# Reading an antibody interface on a copper chaperone

The surface our antibody covers lies on a copper chaperone from Xanthomonadaceae. It takes in the end of a helix, the loop that follows, and a nearby tryptophan with acidic neighbors.

Target sequence: MRFLIRTGPAAPDVAALERALQAHDPAALVDLQPGGDAVRLSTWLSEGEIALAMKEAGYPALSSRLERLPSECCGGCGG

Starting antibody Fv: VH: EVQLVESGGGLVQPGGSLRLSCAASGFTFSNFLMSWVRQAPGKGLEWVSVIRADGSTYYADSVKGRFTISRHNSKNTLYLQMNSLRAEDTAVYYCARFRSPDMVWGQGTTVTVSS VL: DIVMTQSPSFLSASVGDRVTITCRASQGIDKRLAWYQQKPGKAPKLLIYAASRLASGVPSRFSGSGSGTEFTLTISSLQPEDFATYYCQQLATPSSFTFGQGTKLEIK

Predicted structure:
Amino acid sequence: MRFLIRTGPAAPDVAALERALQAHDPAALVDLQPGGDAVRLSTWLSEGEIALAMKEAGYPALSSRLERLPSECCGGCGG
Amino acid sequence: EVQLVESGGGLVQPGGSLRLSCAASGFTFSNFLMSWVRQAPGKGLEWVSVIRADGSTYYADSVKGRFTISRHNSKNTLYLQMNSLRAEDTAVYYCARFRSPDMVWGQGTTVTVSS
Amino acid sequence: DIVMTQSPSFLSASVGDRVTITCRASQGIDKRLAWYQQKPGKAPKLLIYAASRLASGVPSRFSGSGSGTEFTLTISSLQPEDFATYYCQQLATPSSFTFGQGTKLEIK
């Protein structure tokens, strides 16, 4: 599953978010979207589990901005 | 400092039972996915079992039905109950906190299943 | 279950060599793959996560690549401390975290 969080120009600590998610999903990935005003999540966690991880990382307000993206395997489908 | 310390290994006869423990310190244990991984003498790593923070459990086919992973969050302890042990279960058993980029492993505890 | 197959099983190389180890998944795992180094009598050490990201404290001579079913670990210039056994591990689903069978890297 893939998710988006719109953060504006003051991006959060991506490594801290990723580490918090990786406590629950060791393969979770977080990166900045091109343009730098959102972060992208790749994880098999539920939205509730993501919200818990965001709270643990010190970003509880970000969980209200969580958007689920269409589930597709573009990387596995060749791009 | 994050540490994992396994205990409970030993010599046991085929068909016997053994309970492994893993004492965790230096992190919020209840938040983490925890795993057991084993390595037979001279062999590779074999994933055994995982328990998620929500308590859901999963097992490798080779141990399913015989082993039970559990956790006691207030004691910061992970367990592996091993029943109906077989010679092929002989291995060093590692407790692991699977979290990239700073995965943590214990030193291992040795289980020997022999007549 | 997702089967992970490493090649080669054994590799002999000299200090300074470039070394490549491959790992193949029986089904697509996206980039949900880790590489580990293990020395005799020690627990494994994480080298690479997410197929291509360096773990904390890992030298930049280690690199990983791949997505889907084919993955490589590369050591650009082999050092004496790199002689070890290397494992890949898939982390694609919450229900299984299987390892490859290992690649033993020996000094020539």

Binder residues carry HC (heavy chain) or LC (light chain), numbered sequentially along each chain; residues without a prefix belong to the target. At the start, the HC loops lie over R19 to P26, the LC reaches E18, D25 and A27, and both chains touch W44.

Nothing here is measured in a lab: both the structures and the effects are computed predictions. Each mutant is compared with the parent sequence, meaning the best design so far.

## The helix end and P26

Mutant 1 replaces R with K at HC positions 52 and 99, and Y with K at LC position 49. It is predicted to bind worse. In the parent sequence, HC R52 pairs with E49 and leans on W44, HC R99 hydrogen-bonds to the R19 backbone, and LC Y49 grazes E18 and Q22. Lysine keeps arginine's charge but lacks its flat, hydrogen-bonding head. The mutant has no reliable modelled position, so we cannot trace the cause.

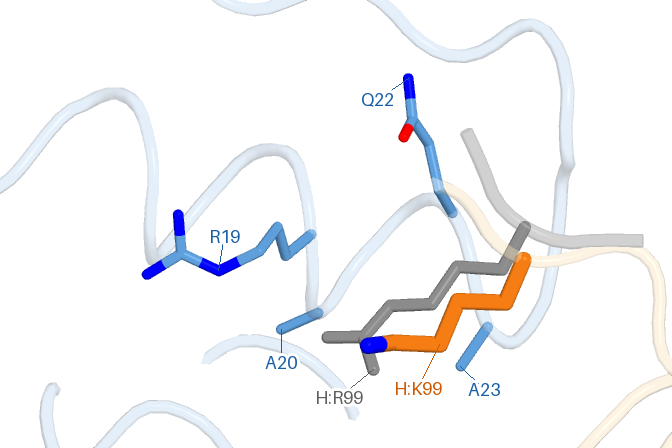
HC R to K at position 99 beside R19, Q22 and A23, with the old side chain gray, the new one orange and target residues blue. In every panel, a dashed line is a polar contact in that particular model; the description keeps to bonds found in a majority of the models.

Mutant 2 changes F to V at HC position 29 and F to L at HC position 98. Predicted affinity increases. HC 29 makes no lasting target contact either way. HC F98 rests on P26, whereas leucine only brushes it, and HC L33 and HC S100 now pack there. LC K31 also reaches L29. The smaller side chain may let its neighbors settle, though neither replacement is tested alone. This becomes the parent sequence.

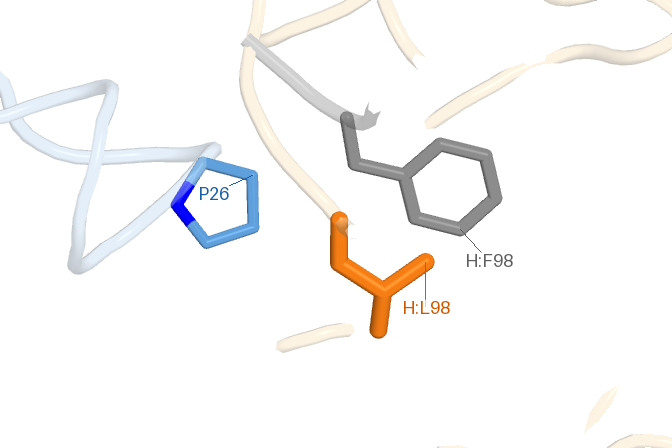
HC F to L at position 98, next to P26.

Mutant 3 combines L to I at HC position 33, L to A at HC position 98 and G to T at LC position 28. It is less likely to bind, by the model. HC I33 keeps P26 and W44 and adds a backbone bond to A23, HC A98 scarcely reaches the target, and LC 28 stays out of contact. LC L91 loses its backbone bond to W44, perhaps a sign of looser seating.

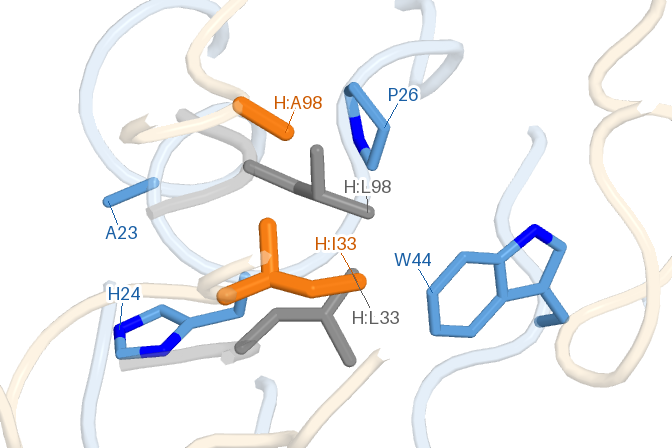
HC L to I at position 33 and L to A at position 98, with A23, H24, P26 and W44.

## Around W44 and the light-chain loops

Mutant 4 carries F to Y at HC position 32, R to K at HC position 52 and P to R at LC position 94. The set is expected to reduce affinity. HC K52 preserves the E49 salt bridge, and both it and LC R94 still meet W44. HC Y32 loosens the packing on A23, but these contacts explain little.

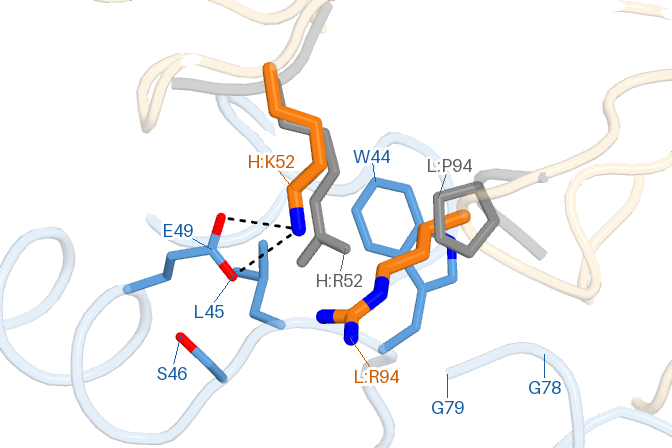
HC R to K at position 52 and LC P to R at position 94, near W44 and E49.

Mutant 5 changes R to Y at LC positions 32 and 53. Predicted affinity decreases sharply. In the parent sequence, LC R32 lies against A27 and W44 and hydrogen-bonds to S42, while LC R53 pairs with E18. Tyrosine cannot form that salt bridge, and the model finds no convincing arrangement for the complex.

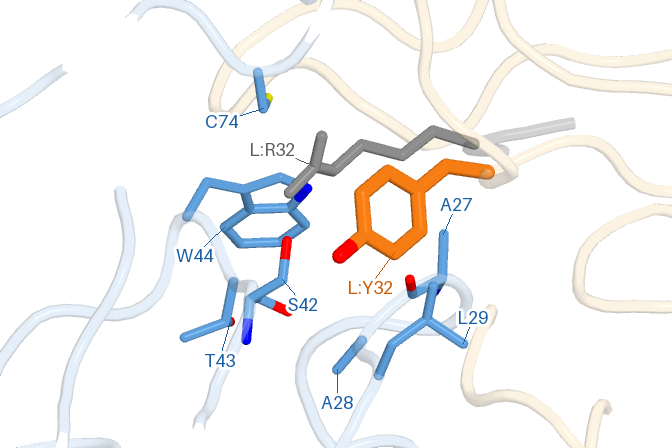
LC R to Y at position 32, overlaid on the earlier pose near A27, S42 and W44.

Mutant 6 introduces L to Y at HC position 33, R to W at HC position 99 and F to W at LC position 97. It is predicted to bind far worse. The original residues touch P26 and W44 (HC L33), A23 (HC R99) and W44 (LC F97). Larger rings may crowd this area, but no dependable structure emerges to confirm it.

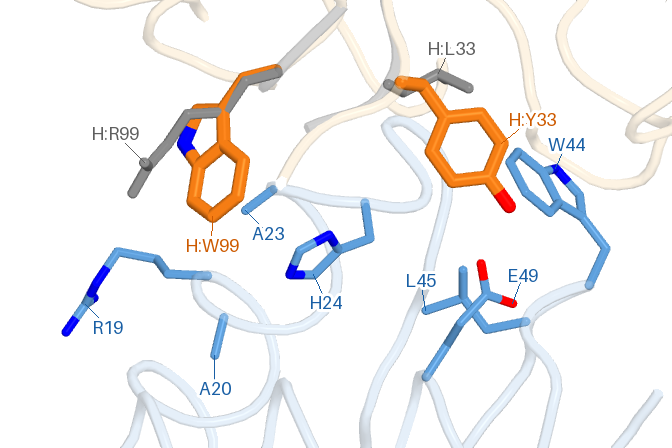
HC L to Y at position 33 and R to W at position 99, overlaid on the earlier pose near A23, H24 and W44.

Mutant 7 has K to L at LC position 31 and R to T at LC position 53. The pair is predicted to diminish binding. LC L31 still packs against L29, but the short, neutral LC T53 gives up the E18 salt bridge, and LC Y49 slips off Q22. As in mutant 5, losing the charge opposite E18 is a plausible cost.

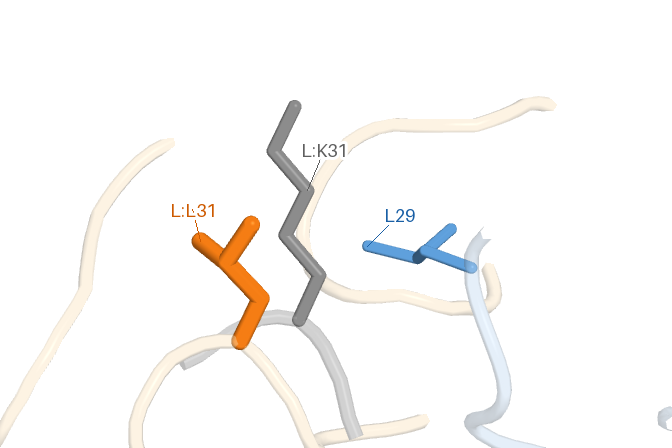
LC K to L at position 31, beside L29.

Mutant 8 pairs L to Y at HC position 33 with F to L at LC position 97. Predicted affinity decreases. Both keep their packing partners, HC Y33 adds a backbone bond to A23, and HC L98 closes on P26. However, HC R52 leaves W44, HC S100 stops packing on P26, and LC Y49 leaves Q22. Redistributing bulk seems to disturb the neighbors.

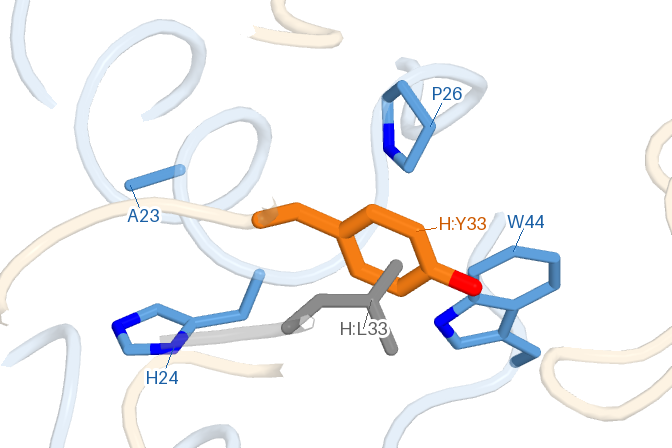
HC L to Y at position 33, among A23, H24, P26 and W44.

Mutant 9 changes F to Y at HC position 32 and P to D at LC position 94. By the model, it is less likely to bind. Their contacts with A23 and W44 persist, while LC K31 loses L29. Mutants 4 and 9 may both miss proline's rigidity, but they also share HC Y32, so the cause stays open.

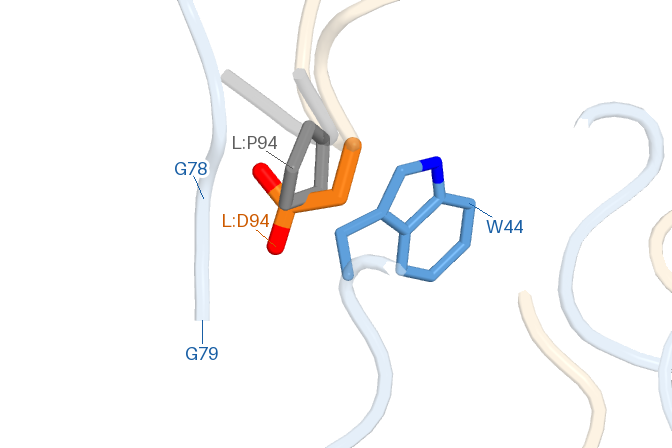
LC P to D at position 94, with W44, G78 and G79.

Mutant 10 takes F to Y at HC position 32 and R to F at LC position 32. A large drop in affinity is expected. The binder shifts: LC F32 abandons A27, S42 and W44 for A10, P12, Y59 and L62, and HC Y32 leaves A23 and just skims G35. HC L33 and HC S100 no longer pack on P26. New hydrophobic contacts apparently do not make up for the original fit.

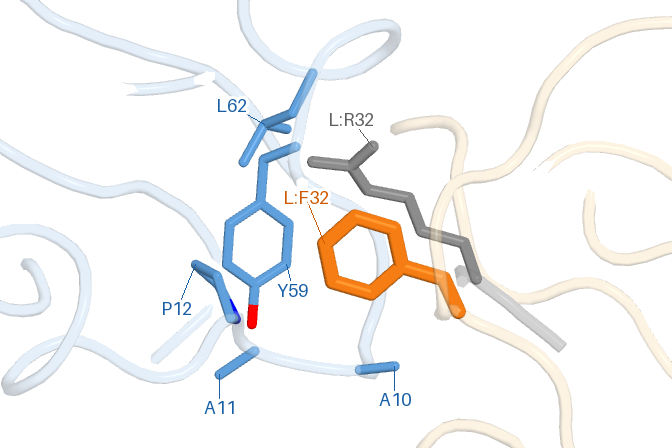
LC R to F at position 32 near A10, P12, Y59 and L62, with the old binder overlaid on the new pose.

## CDR-H3 and its neighbors, from E18 to A27

Mutant 11 combines S to V at HC position 100, Y to Q at LC position 49 and L to F at LC position 91. Predicted affinity is essentially unchanged. HC V100 packs against Q22 and P26 but loses serine's hydrogen bonds to them. LC Q49 makes only glancing contact with Q22, while LC F91 preserves the P26 packing and W44 backbone bond. Small gains and losses may cancel, and the parent sequence stays.

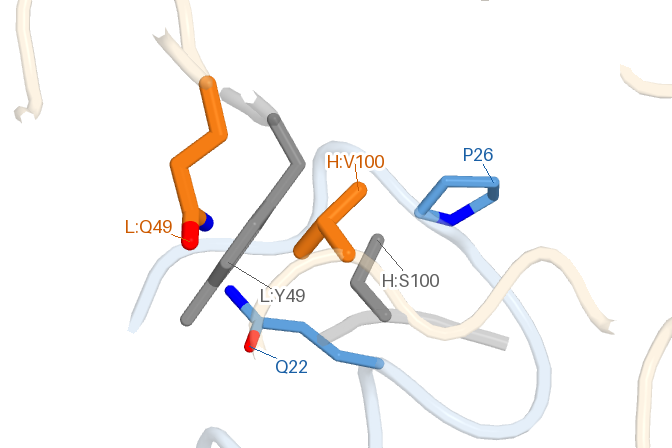
HC S to V at position 100 and LC Y to Q at position 49, by Q22 and P26.

Mutant 12 makes S to A at HC position 100 and R to Y at LC position 32. It is far less likely to bind, by the model. Alanine lacks the hydroxyl that bonds to the P26 backbone, and no trustworthy pose results. Since mutant 11 tolerates losing that hydroxyl, suspicion falls mainly on removing LC R32 from A27, S42 and W44.

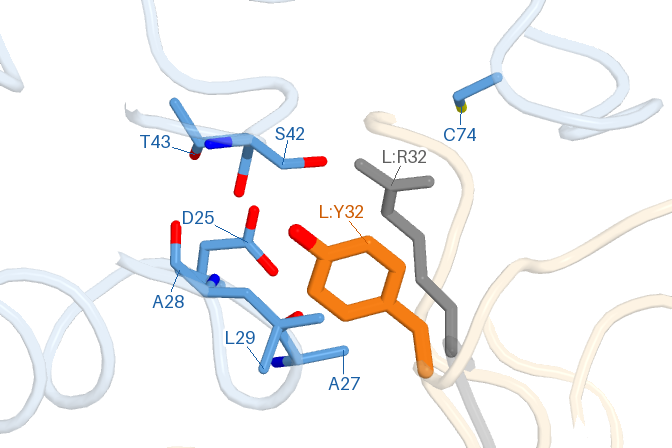
LC R to Y at position 32, overlaid on the earlier pose near D25, A27 and S42.

Mutant 13 changes S to N at HC position 100 and Y to R at LC position 49. It is predicted to bind worse. LC R49 trades Q22 packing for a salt bridge with E18. Meanwhile, HC N100 loses serine's hydrogen bonds, and both it and HC L33 leave P26. The added ion pair seems not to repay the weaker hold on the loop.

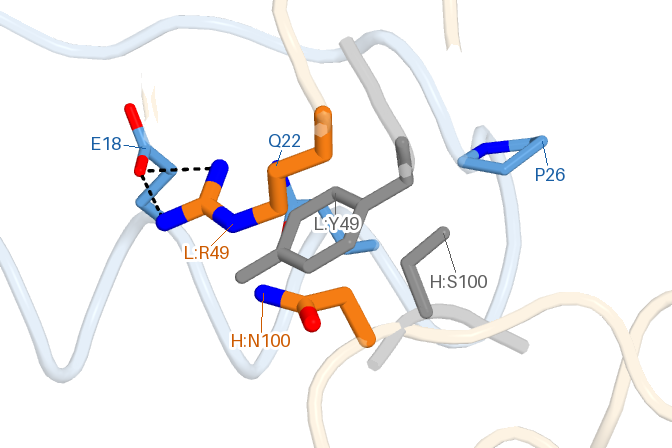
HC S to N at position 100 and LC Y to R at position 49, with E18, Q22 and P26.

Mutant 14 makes three HC replacements: A to R at position 53, R to Q at position 99 and P to R at position 101. Together they are predicted to boost binding. Where alanine hardly meets H24, HC R53 packs and hydrogen-bonds there and pairs with E56. HC Q99 moves from A23 to Q22 and bonds to the R19 backbone without bringing a like charge. Unlike the detached proline, HC R101 lies along A15 and R19, pairs with E18 and makes a backbone bond to Q22, although it nears R19's positive charge. The pose shifts, and HC R52 lets go of W44 and E49. All three pass into the parent sequence.

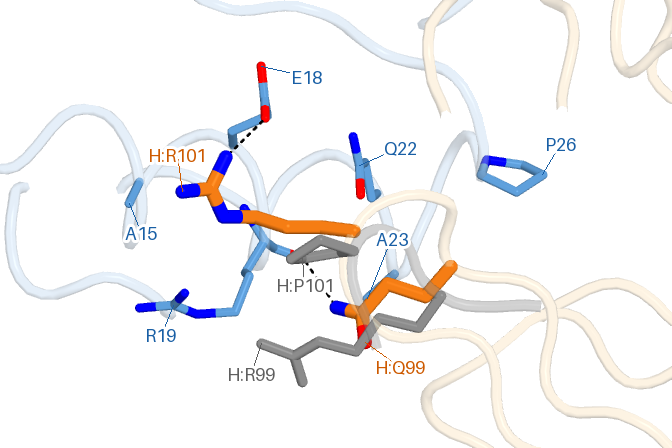
HC P to R at position 101 and R to Q at position 99 along A15, E18, R19 and Q22, with the old binder overlaid on the new pose.

Mutant 15 has L to I at HC position 98 and R to D at HC position 101. Predicted affinity falls steeply. HC I98 still packs on P26, but HC D101 leaves the helix, plausibly too short and repelled by E18. HC Q99 and HC H-bonding neighbor S100 lose their backbone links to the target, even as HC R52 regains W44 and E49.

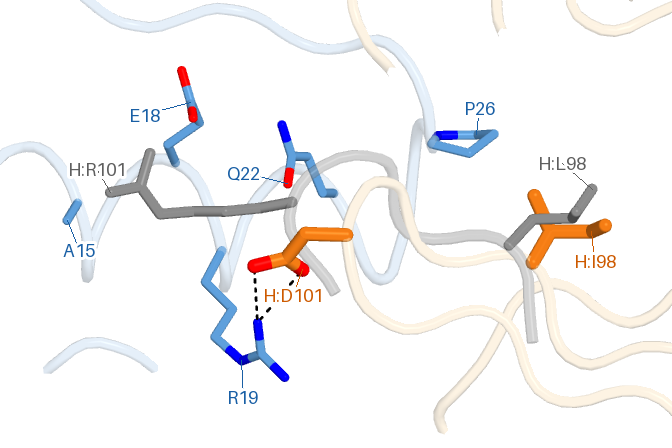
HC R to D at position 101 and L to I at position 98, with E18, R19, Q22 and P26.

Mutant 16 reverts R to A at HC position 53 and R to P at HC position 101. This is expected to reduce affinity greatly. Their salt bridges to E56 and E18 vanish, and HC Q99 loses its bond to R19. Glutamine alone therefore does not sustain the predicted gain of mutant 14, although the two arginines' shares remain unresolved.

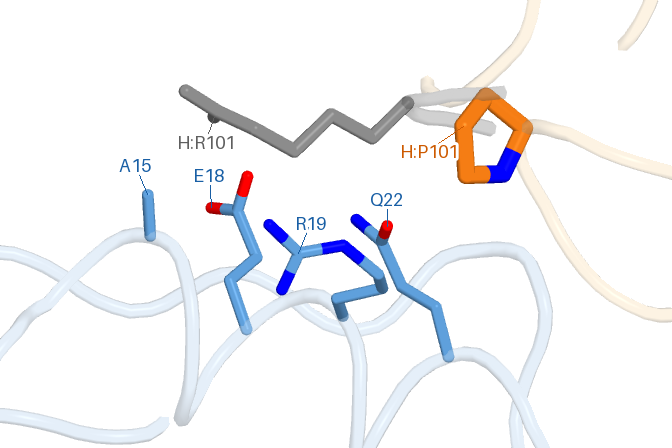
HC R to P at position 101, facing A15, E18, R19 and Q22.

Mutant 17 changes R to G at HC position 101 and R to Y at LC position 32. It is predicted to bind much worse. HC G101 has no side chain to reach E18. LC Y32 keeps A27 and hydrogen-bonds to S42, but loses W44 and the salt bridge that LC R32 makes with D25 in this parent sequence. Both acids lose an arginine partner, a likely cost.

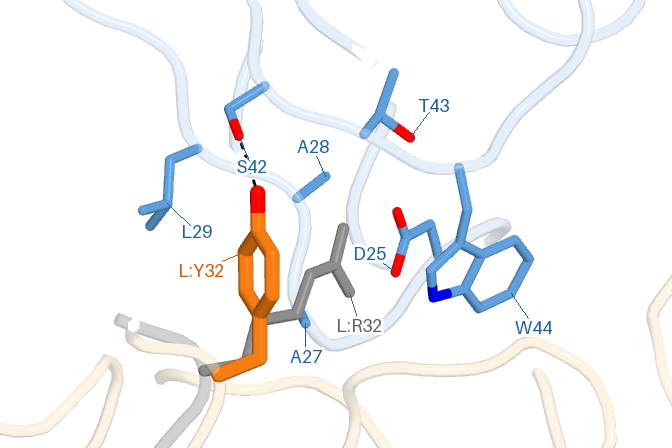
LC R to Y at position 32, near D25, A27, S42 and W44.

Mutant 18 combines S to H at HC position 100 with L to F at LC position 91. It is more likely to bind, by the model. HC H100 gives up serine's side-chain bond but keeps the backbone bonds to Q22 and P26, and its ring covers P26 and A27. LC F91 extends from P26 to A27 and makes a backbone bond to W44. HC R52 also recovers W44 and E49. LC F91 appears in mutant 11 without a net gain, so its value may depend on its neighbors. Both replacements are kept.

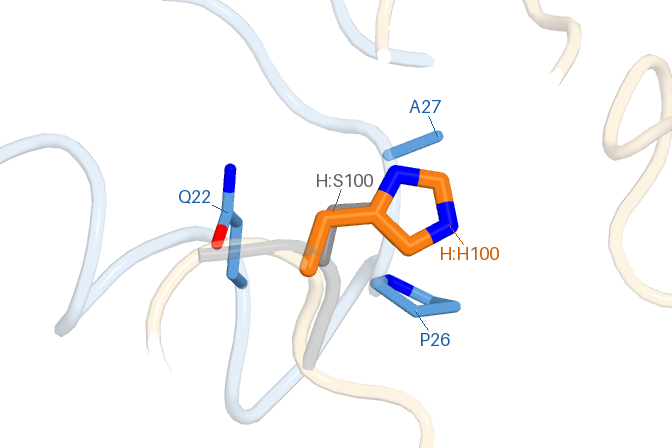
HC S to H at position 100, against Q22, P26 and A27.

## What this surface asks of a binder

Mutant 18, which inherits the replacements of mutants 2 and 14, is the best design. It is predicted to bind far better than the start, with a confidently modelled interface.

Final sequence: VH: EVQLVESGGGLVQPGGSLRLSCAASGFTVSNFLMSWVRQAPGKGLEWVSVIRRDGSTYYADSVKGRFTISRHNSKNTLYLQMNSLRAEDTAVYYCARLQHRDMVWGQGTTVTVSS VL: DIVMTQSPSFLSASVGDRVTITCRASQGIDKRLAWYQQKPGKAPKLLIYAASRLASGVPSRFSGSGSGTEFTLTISSLQPEDFATYYCQQFATPSSFTFGQGTKLEIK

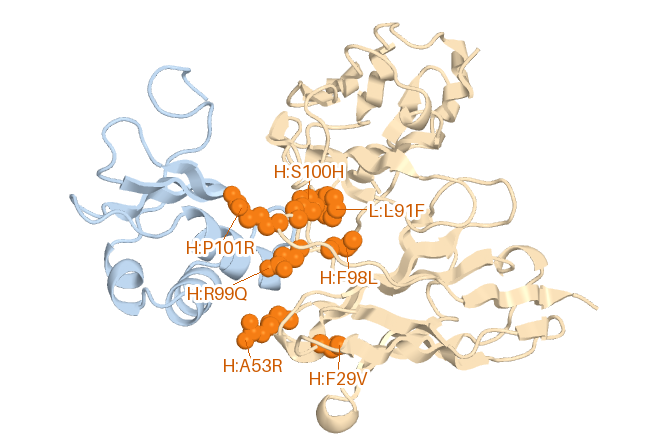
The final complex, with the target pale blue, the binder pale orange and side chains that differ from the start as orange spheres.

The predictions favor long, positive side chains facing the target's acids: HC R101 and LC R53 at E18, HC R53 at E56, LC R32 at D25 and HC R52 at E49. Along the helix, they favor neutral HC Q99 alongside those arginines. P26, A27 and W44 suit close packing from HC L33, HC L98, HC H100, LC F91, LC P94 and LC F97, supported by backbone hydrogen bonds.

They argue against aromatics at LC 32, short or acidic residues at HC 101, uncharged residues at LC 53, tyrosine at HC 32 or HC 33, and charges at LC 94. Every replacement is tested in combination, so these are recurring patterns rather than isolated effects.